A phenylalanine lies exposed on a strand of this cold-shock protein from Alphaproteobacteria, amid other aromatic rings and a rim of charged side chains. Our binder against this site is a nanobody, numbered sequentially along its chain.

Target: MALGTVKWFSTTKGYGFIRPDEGARDIFVHITALRRSGLAGLVEGERVEFELTQDSEGKASATSLRLLASAPQDKGAPDPSGD

Starting nanobody: QVQLQESGGGLVAAGGSLRLSCAASGNLSGVLFTGWYRQAPGKERELVASIAFNGDIYYADSVKGRFTISRDNAKNTVYLAMASLKPEDTAVYYCAAVIDTSYDSGSDDVEVTEYWGQGTQVTVSS

Modelled complex:
């Protein structure tokens, strides 16, 4: 299980890349991984949890994708702007 | 450097079949996937089918159940078998391969190169 940020994804092209929080390289994601994860697309900058899967030749791709909530960082507690 | 050559297009009556071939040559290290795209006059290019390096296959909803993509690794060739063709399948069909070309750079950024064939016309008459 890994965390990363969507670098870009194109449904028209059928692929994209995730920038992992740890590791040396951007991770390939094929449109089938989105479909299997119930996602219609990915947007640049979204935070995702994913599984890194490698084939027998060592090529890697992201699977089991889950969008992390951008938890509403609170837009501040109801702040009266004391700052 | 990669070269792609499509073949198998032509004129066919509605309900007919064609098989497109995409023969690849050159340095195929780093191939992430190969796909078939099509573009009808006045329309945007669309992905029709693709096969990723791990064997995962995608079909557009408009062709699912009628088209079959397959790969022959010994010949470095990807095929698109098209059956039950309809006039709306009329388009230029392009083969494309997406290759990770940044493997030796040591960079964290991936660099991909998209290689495209010249296209082959498929025309389905009603």
């Amino acid at each position: 299980m890994a965390l990363g940020t969507v670098k870009w994804f194109s449904t028209t092209k059928g692929y994209g890349f995730i920038r992992p929080d740890e590791g040396a390289r951007d991770i390939f994601v094929h449109i089938t991984a989105l479909r299997r994860s119930g996602l219609a697309g990915l947007v640049e900058g979204e935070r995702v949890e994913f599984e890194l899967t490698q084939d027998s030749e060592g090529k890697a791709s992201a699977t089991s994708l889950r969008l992390l909530a951008s938890a509403p960082q609170d837009k501040g507690a109801p702040d009266p702007s004391g700052d | 450097q990669v070269q792609l050559q499509e073949s198998g297009g032509g004129l066919v009556a509605a309900g007919g079949s064609l098989r497109l071939s995409c023969a690849a040559s050159g340095n195929l290290s780093g191939v992430l996937f190969t796909g078939w795209y099509r573009q009808a006059p006045g329309k945007e290019r669309e992905l029709v089918a693709s096969i990723a390096f791990n064997g995962d296959i995608y079909y557009a909803d408009s062709v699912k159940g009628r088209f079959t993509i397959s790969r022959d690794n010994a010949k470095n060739t990807v095929y698109l078998a098209m059956a039950s063709l309809k006039p709306e399948d009329t388009a230029v069909y392009y083969c494309a391969a997406v290759i990770d070309t940044s493997y030796d750079s040591g960079s964290d950024d991936v660099e991909v190169t998209e290689y495209w064939g010249q296209g082959t016309q498929v025309t389905v008459s009603s």

Structures and outcomes are all computed, with each mutation's effect inferred from a predicted interface rather than measured. Mutations are always in the nanobody. Each variant is compared with the parent, the best design so far, and its mutations are dropped unless it becomes the new parent.

Problem: What happens when CDR1 receives V31L and L32Y?

Solution: Predicted affinity is higher, and this variant becomes the parent. Position 31 still only grazes target K59. Where L32 met target F28 alone, Y32 also reaches F17 and K59. A broader ring plausibly suits this aromatic surface, though the mutations are not tested separately.

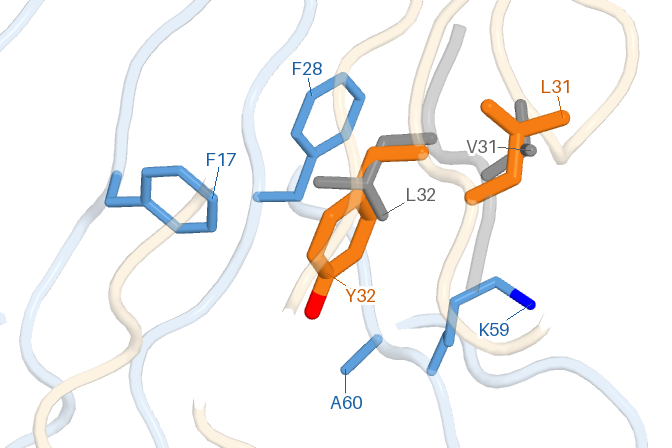
V31L and L32Y near target F17, F28 and K59, with old side chains gray, new ones orange and target residues blue. In every panel, a dashed line is a polar contact in that particular model; only those that persist from model to model count as bonds in the text.

Problem: Does G30R, also in CDR1, change anything?

Solution: It is expected to reduce affinity. Glycine brushes target E57 and K59, arginine only K59. Meanwhile CDR3 loses hydrogen bonds to target R25 and D26 and a salt bridge to K7, suggesting the binder sits differently.

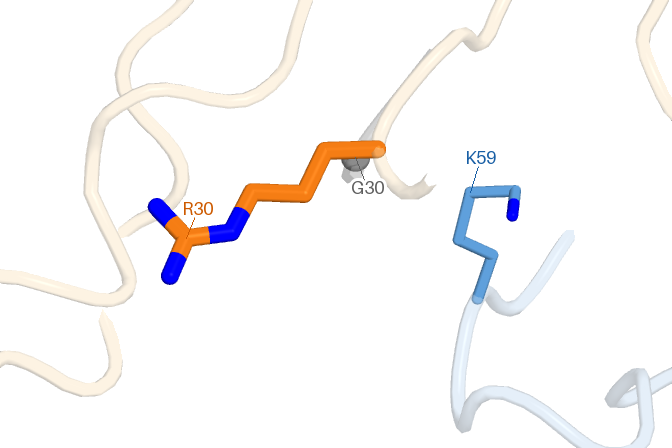
G30R beside target K59.

Problem: What about Y103I with D109Y, in CDR3?

Solution: The pair gives a predicted loss. Position 103 stays marginal to target R25, while Y109 gives up aspartate's salt bridges to target K7 and R19 and makes only faint contacts. Either mutation could be responsible.

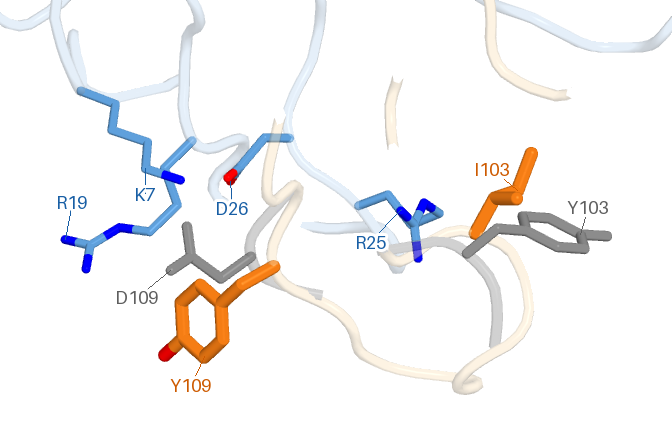
Y103I and D109Y with target K7, R19, R25 and D26.

Problem: Suppose Y103I comes with A52L, in CDR2?

Solution: This is a predicted gain, and both mutations enter the parent. A52 touched target F28 and H30; L52 rests on H30 alone, and binder Y58 gains contact with target H30 and T32. Position 103 remains peripheral.

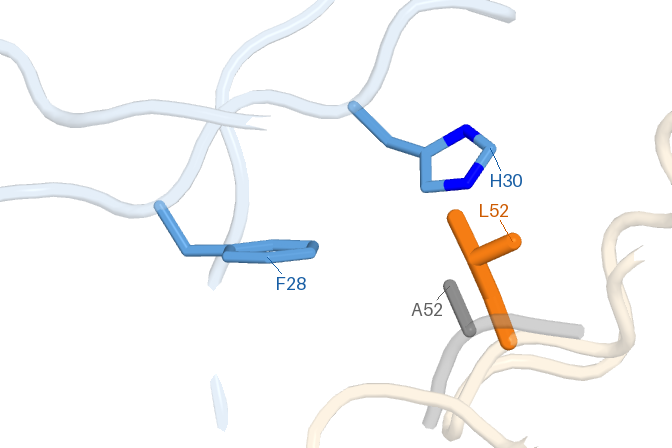
A52L with target F28 and H30.

Problem: What does the reversal L52A do by itself?

Solution: Predicted affinity is lower. Alanine still touches target H30, but binder Y58 loses its new contacts. This isolates a benefit of leucine, which probably fills the space beside the histidine better.

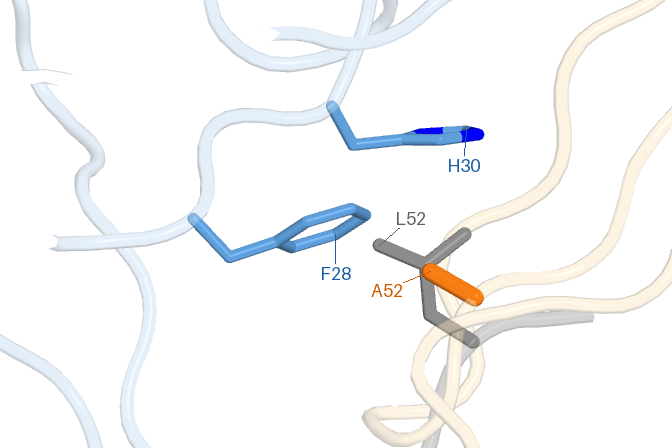
L52A with target F28 and H30.

Problem: How do Y32I in CDR1 and D108A in CDR3 fare?

Solution: They are expected to reduce affinity sharply. I32 keeps target F28 but no longer reaches F17. A108 retains the backbone hydrogen bond to target D26 while losing contact with A24. The cost cannot be divided between them.

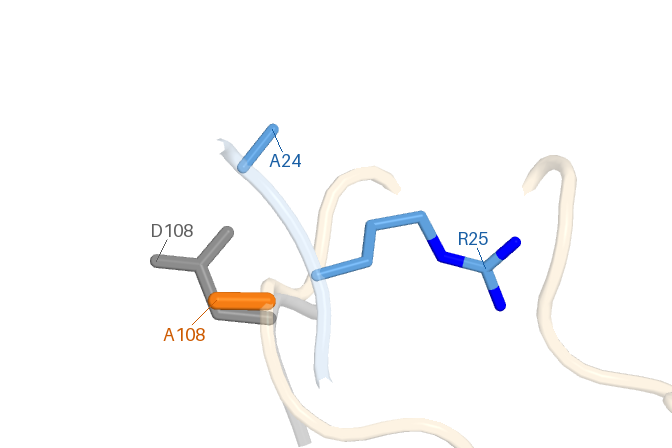
D108A near target A24 and R25.

Problem: What follows from Y58F in CDR2 plus D109T?

Solution: Predicted affinity is about the same. F58 keeps tyrosine's contacts with target H30, I31 and T32 and adds R35. T109 forfeits the salt bridges to target K7 and R19, so these may be dispensable, unless the mutations offset each other.

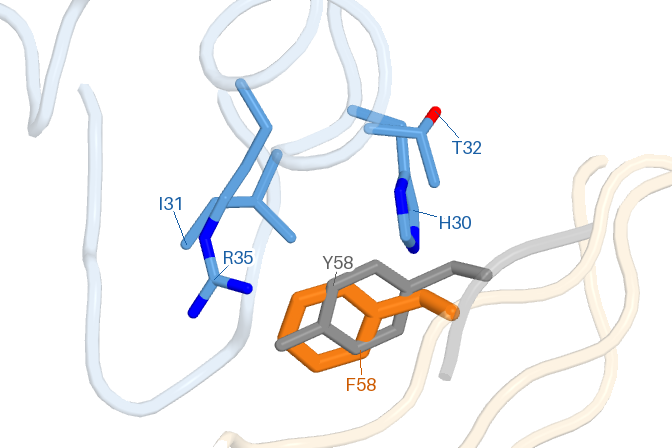
Y58F with target H30, I31, T32 and R35.

Problem: And Y32I together with V112Y, in CDR3?

Solution: The predicted loss is large. I32 again loses target F17. Y112 keeps F17 but trades contact with target Y15 for a hydrogen bond to the D26 backbone, and other CDR3 contacts disappear. Both variants carrying Y32I suffer badly, which implicates it without isolating it.

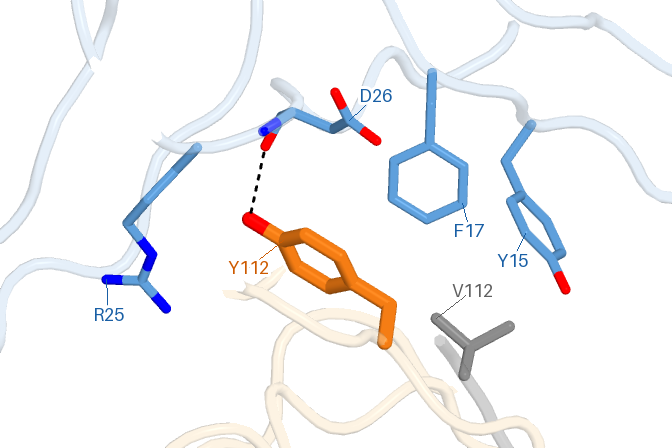
V112Y with target Y15, F17, R25 and D26.

Problem: What does F33W do in CDR1?

Solution: Predicted affinity is much lower. Tryptophan touches the same target residues as phenylalanine, Y15, F28 and H30, so the contacts offer no explanation. Its larger ring may fit poorly among them.

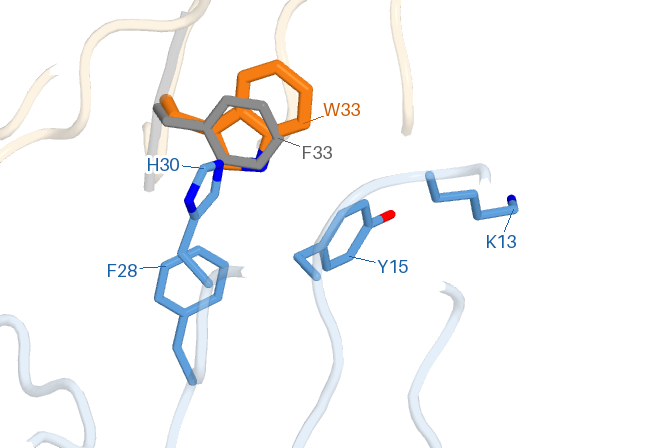
F33W with target Y15, F28 and H30.

Problem: What about F33L?

Solution: This is expected to reduce affinity. Leucine keeps target Y15 and F28 but loses H30, as does binder Y58. Phenylalanine seems to have the size and flat shape to span all three rings.

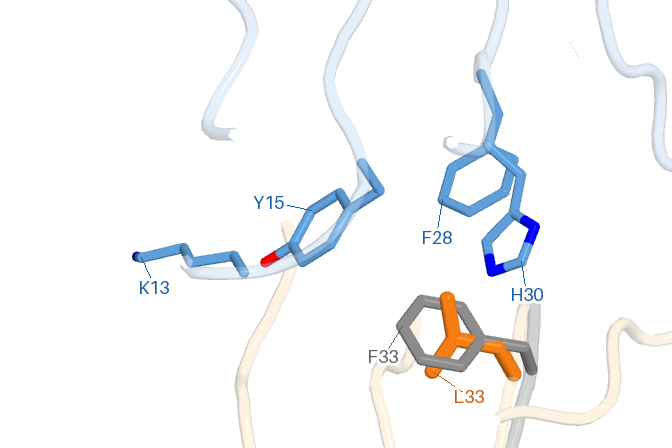
F33L with target Y15, F28 and H30.

Problem: What comes of combining L52Y and D109N?

Solution: A large predicted loss results. Y52 keeps target H30 and adds F28 and a hydrogen bond to target S61, but binder Y58 loses H30. N109 lacks aspartate's salt bridges. Crowding by tyrosine is a possible cause, though it is never tested alone.

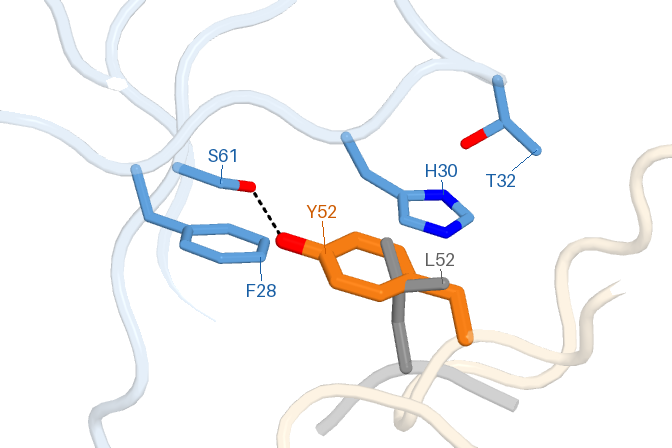
L52Y with target F28, H30, T32 and S61.

Problem: How does F53D, in CDR2, affect the interface?

Solution: It is expected to enhance affinity, and joins the parent. Phenylalanine lay against target D55, K59 and S61; aspartate instead hydrogen-bonds to target S56. The backbones of binder G30 and L31 gain hydrogen bonds to target E57 and K59, respectively. Perhaps the smaller side chain lets this polar loop settle against CDR1, outweighing repulsion from target D55 and E57.

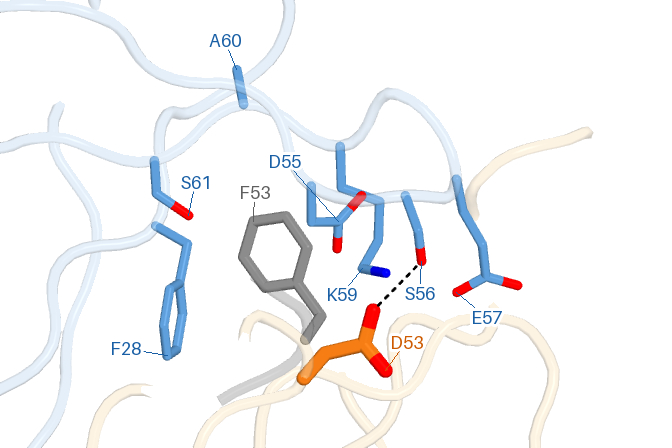
F53D with target D55, S56, E57 and K59.

Problem: What does this parent make of Y58F with D108S?

Solution: Predicted affinity is essentially unchanged. F58 loses a hydrogen bond to target R35 but keeps its contacts from H30 to R35. S108 loses target A24 yet preserves the backbone bond to D26. The ring at 58 and the backbone at 108 appear sufficient.

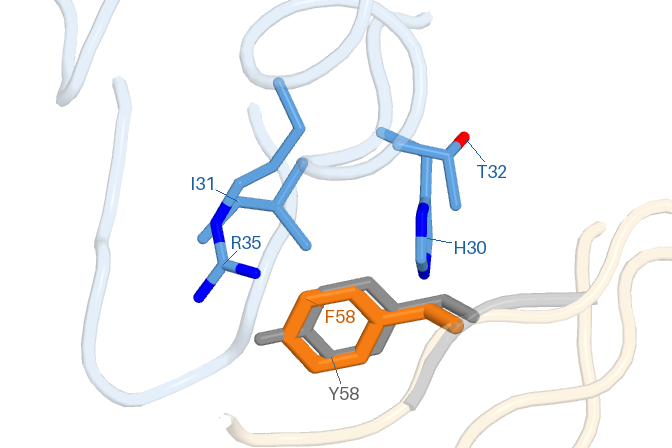
Y58F with target H30, I31, T32 and R35.

Problem: What does D109T do alone?

Solution: Predicted affinity holds roughly level, although the salt bridges to target K7 and R19 vanish, along with binder V110's hydrogen bond to D26. Exposed ion pairs often contribute little, and removing the charge may also ease repulsion from target D26.

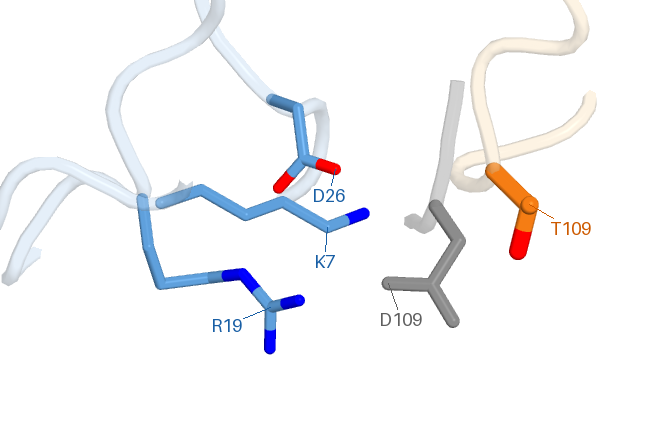
D109T with target K7, R19 and D26.

Problem: How does F33L fare with D53 present?

Solution: It brings a predicted loss. Of the target's Y15, F28 and H30, leucine now holds only Y15, supporting the case for phenylalanine's reach.

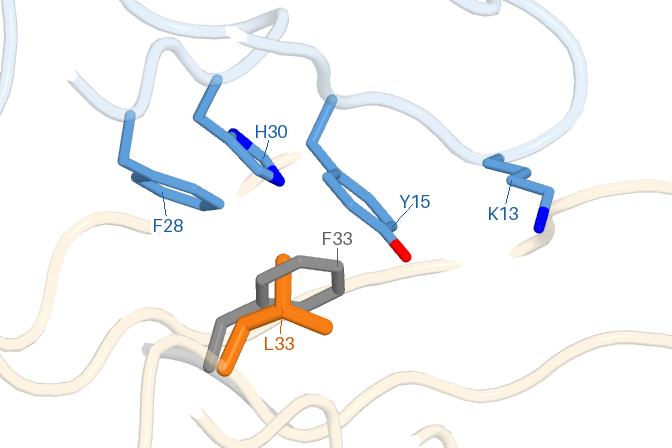
F33L with target Y15, F28 and H30.

Problem: And L52A in this background?

Solution: Predicted affinity is lower. Leucine leans on target H30, whereas alanine makes no consistent contact, presumably because it is too short.

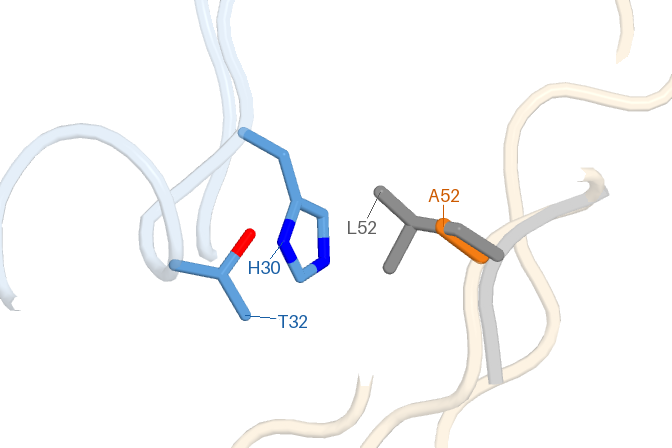
L52A near target H30 and T32.

Problem: What if D108S accompanies L52A?

Solution: The combination is expected to reduce affinity. A52 loses target H30, and S108 loses A24 while keeping its backbone bond to D26. Since L52A is costly alone, it could account for the result.

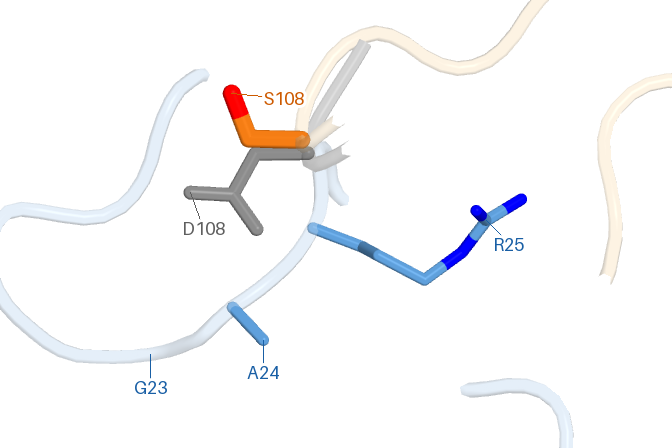
D108S near target G23, A24 and R25.

Problem: What do D100Q and V112L do in CDR3?

Solution: They give a predicted loss. Q100 stays against target K59 but cannot keep the salt bridge to R25. L112 touches target Y15 and F17 as valine did, while binder V110 loses its hydrogen bond to D26. The missing charge or the added bulk could be responsible.

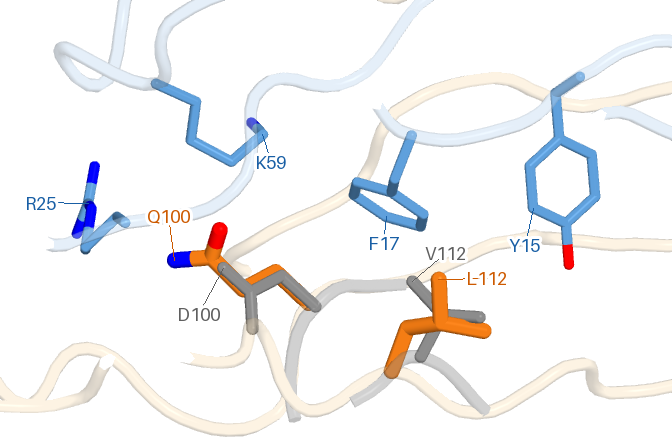
D100Q and V112L with target Y15, F17, R25 and K59.

The best design carries V31L, L32Y, A52L, F53D and Y103I. Its interface is modelled with confidence, and its predicted affinity is far higher than at the start.

Final nanobody: QVQLQESGGGLVAAGGSLRLSCAASGNLSGLYFTGWYRQAPGKERELVASILDNGDIYYADSVKGRFTISRDNAKNTVYLAMASLKPEDTAVYYCAAVIDTSIDSGSDDVEVTEYWGQGTQVTVSS

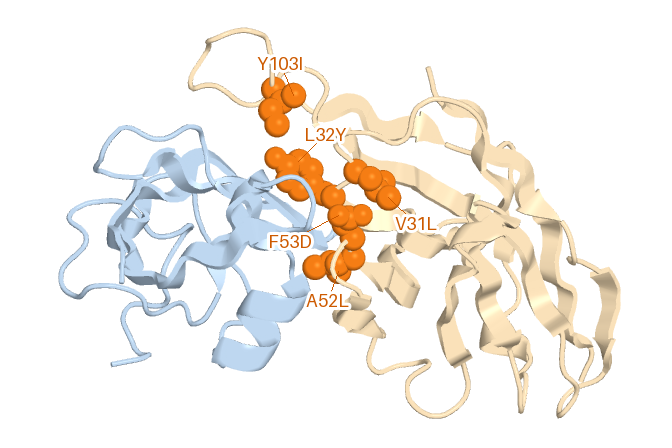
The final complex, with the target pale blue, the binder pale orange and side chains that differ from the start as orange spheres.

What does this target want? The predictions favor close coverage of its aromatic patch, Y15, F17, F28 and H30. On the binder, that means phenylalanine at 33, leucine at 52 and probably tyrosine at 32, with a ring at 58, tyrosine or phenylalanine, against the helix beside target H30. Facing the target's polar D55 to K59 stretch, position 53 does better with a small, hydrogen-bonding aspartate than with phenylalanine.

In CDR3, the predictions favor keeping the backbone contact with target D26 and, more tentatively, binder D100 and V112, while the charges at 108 and 109 appear optional. They argue against tryptophan or leucine at 33, alanine at 52 and arginine at 30. Isoleucine at 32 and tyrosine at 52, 109 or 112 are also suspect, though each appears only alongside another mutation.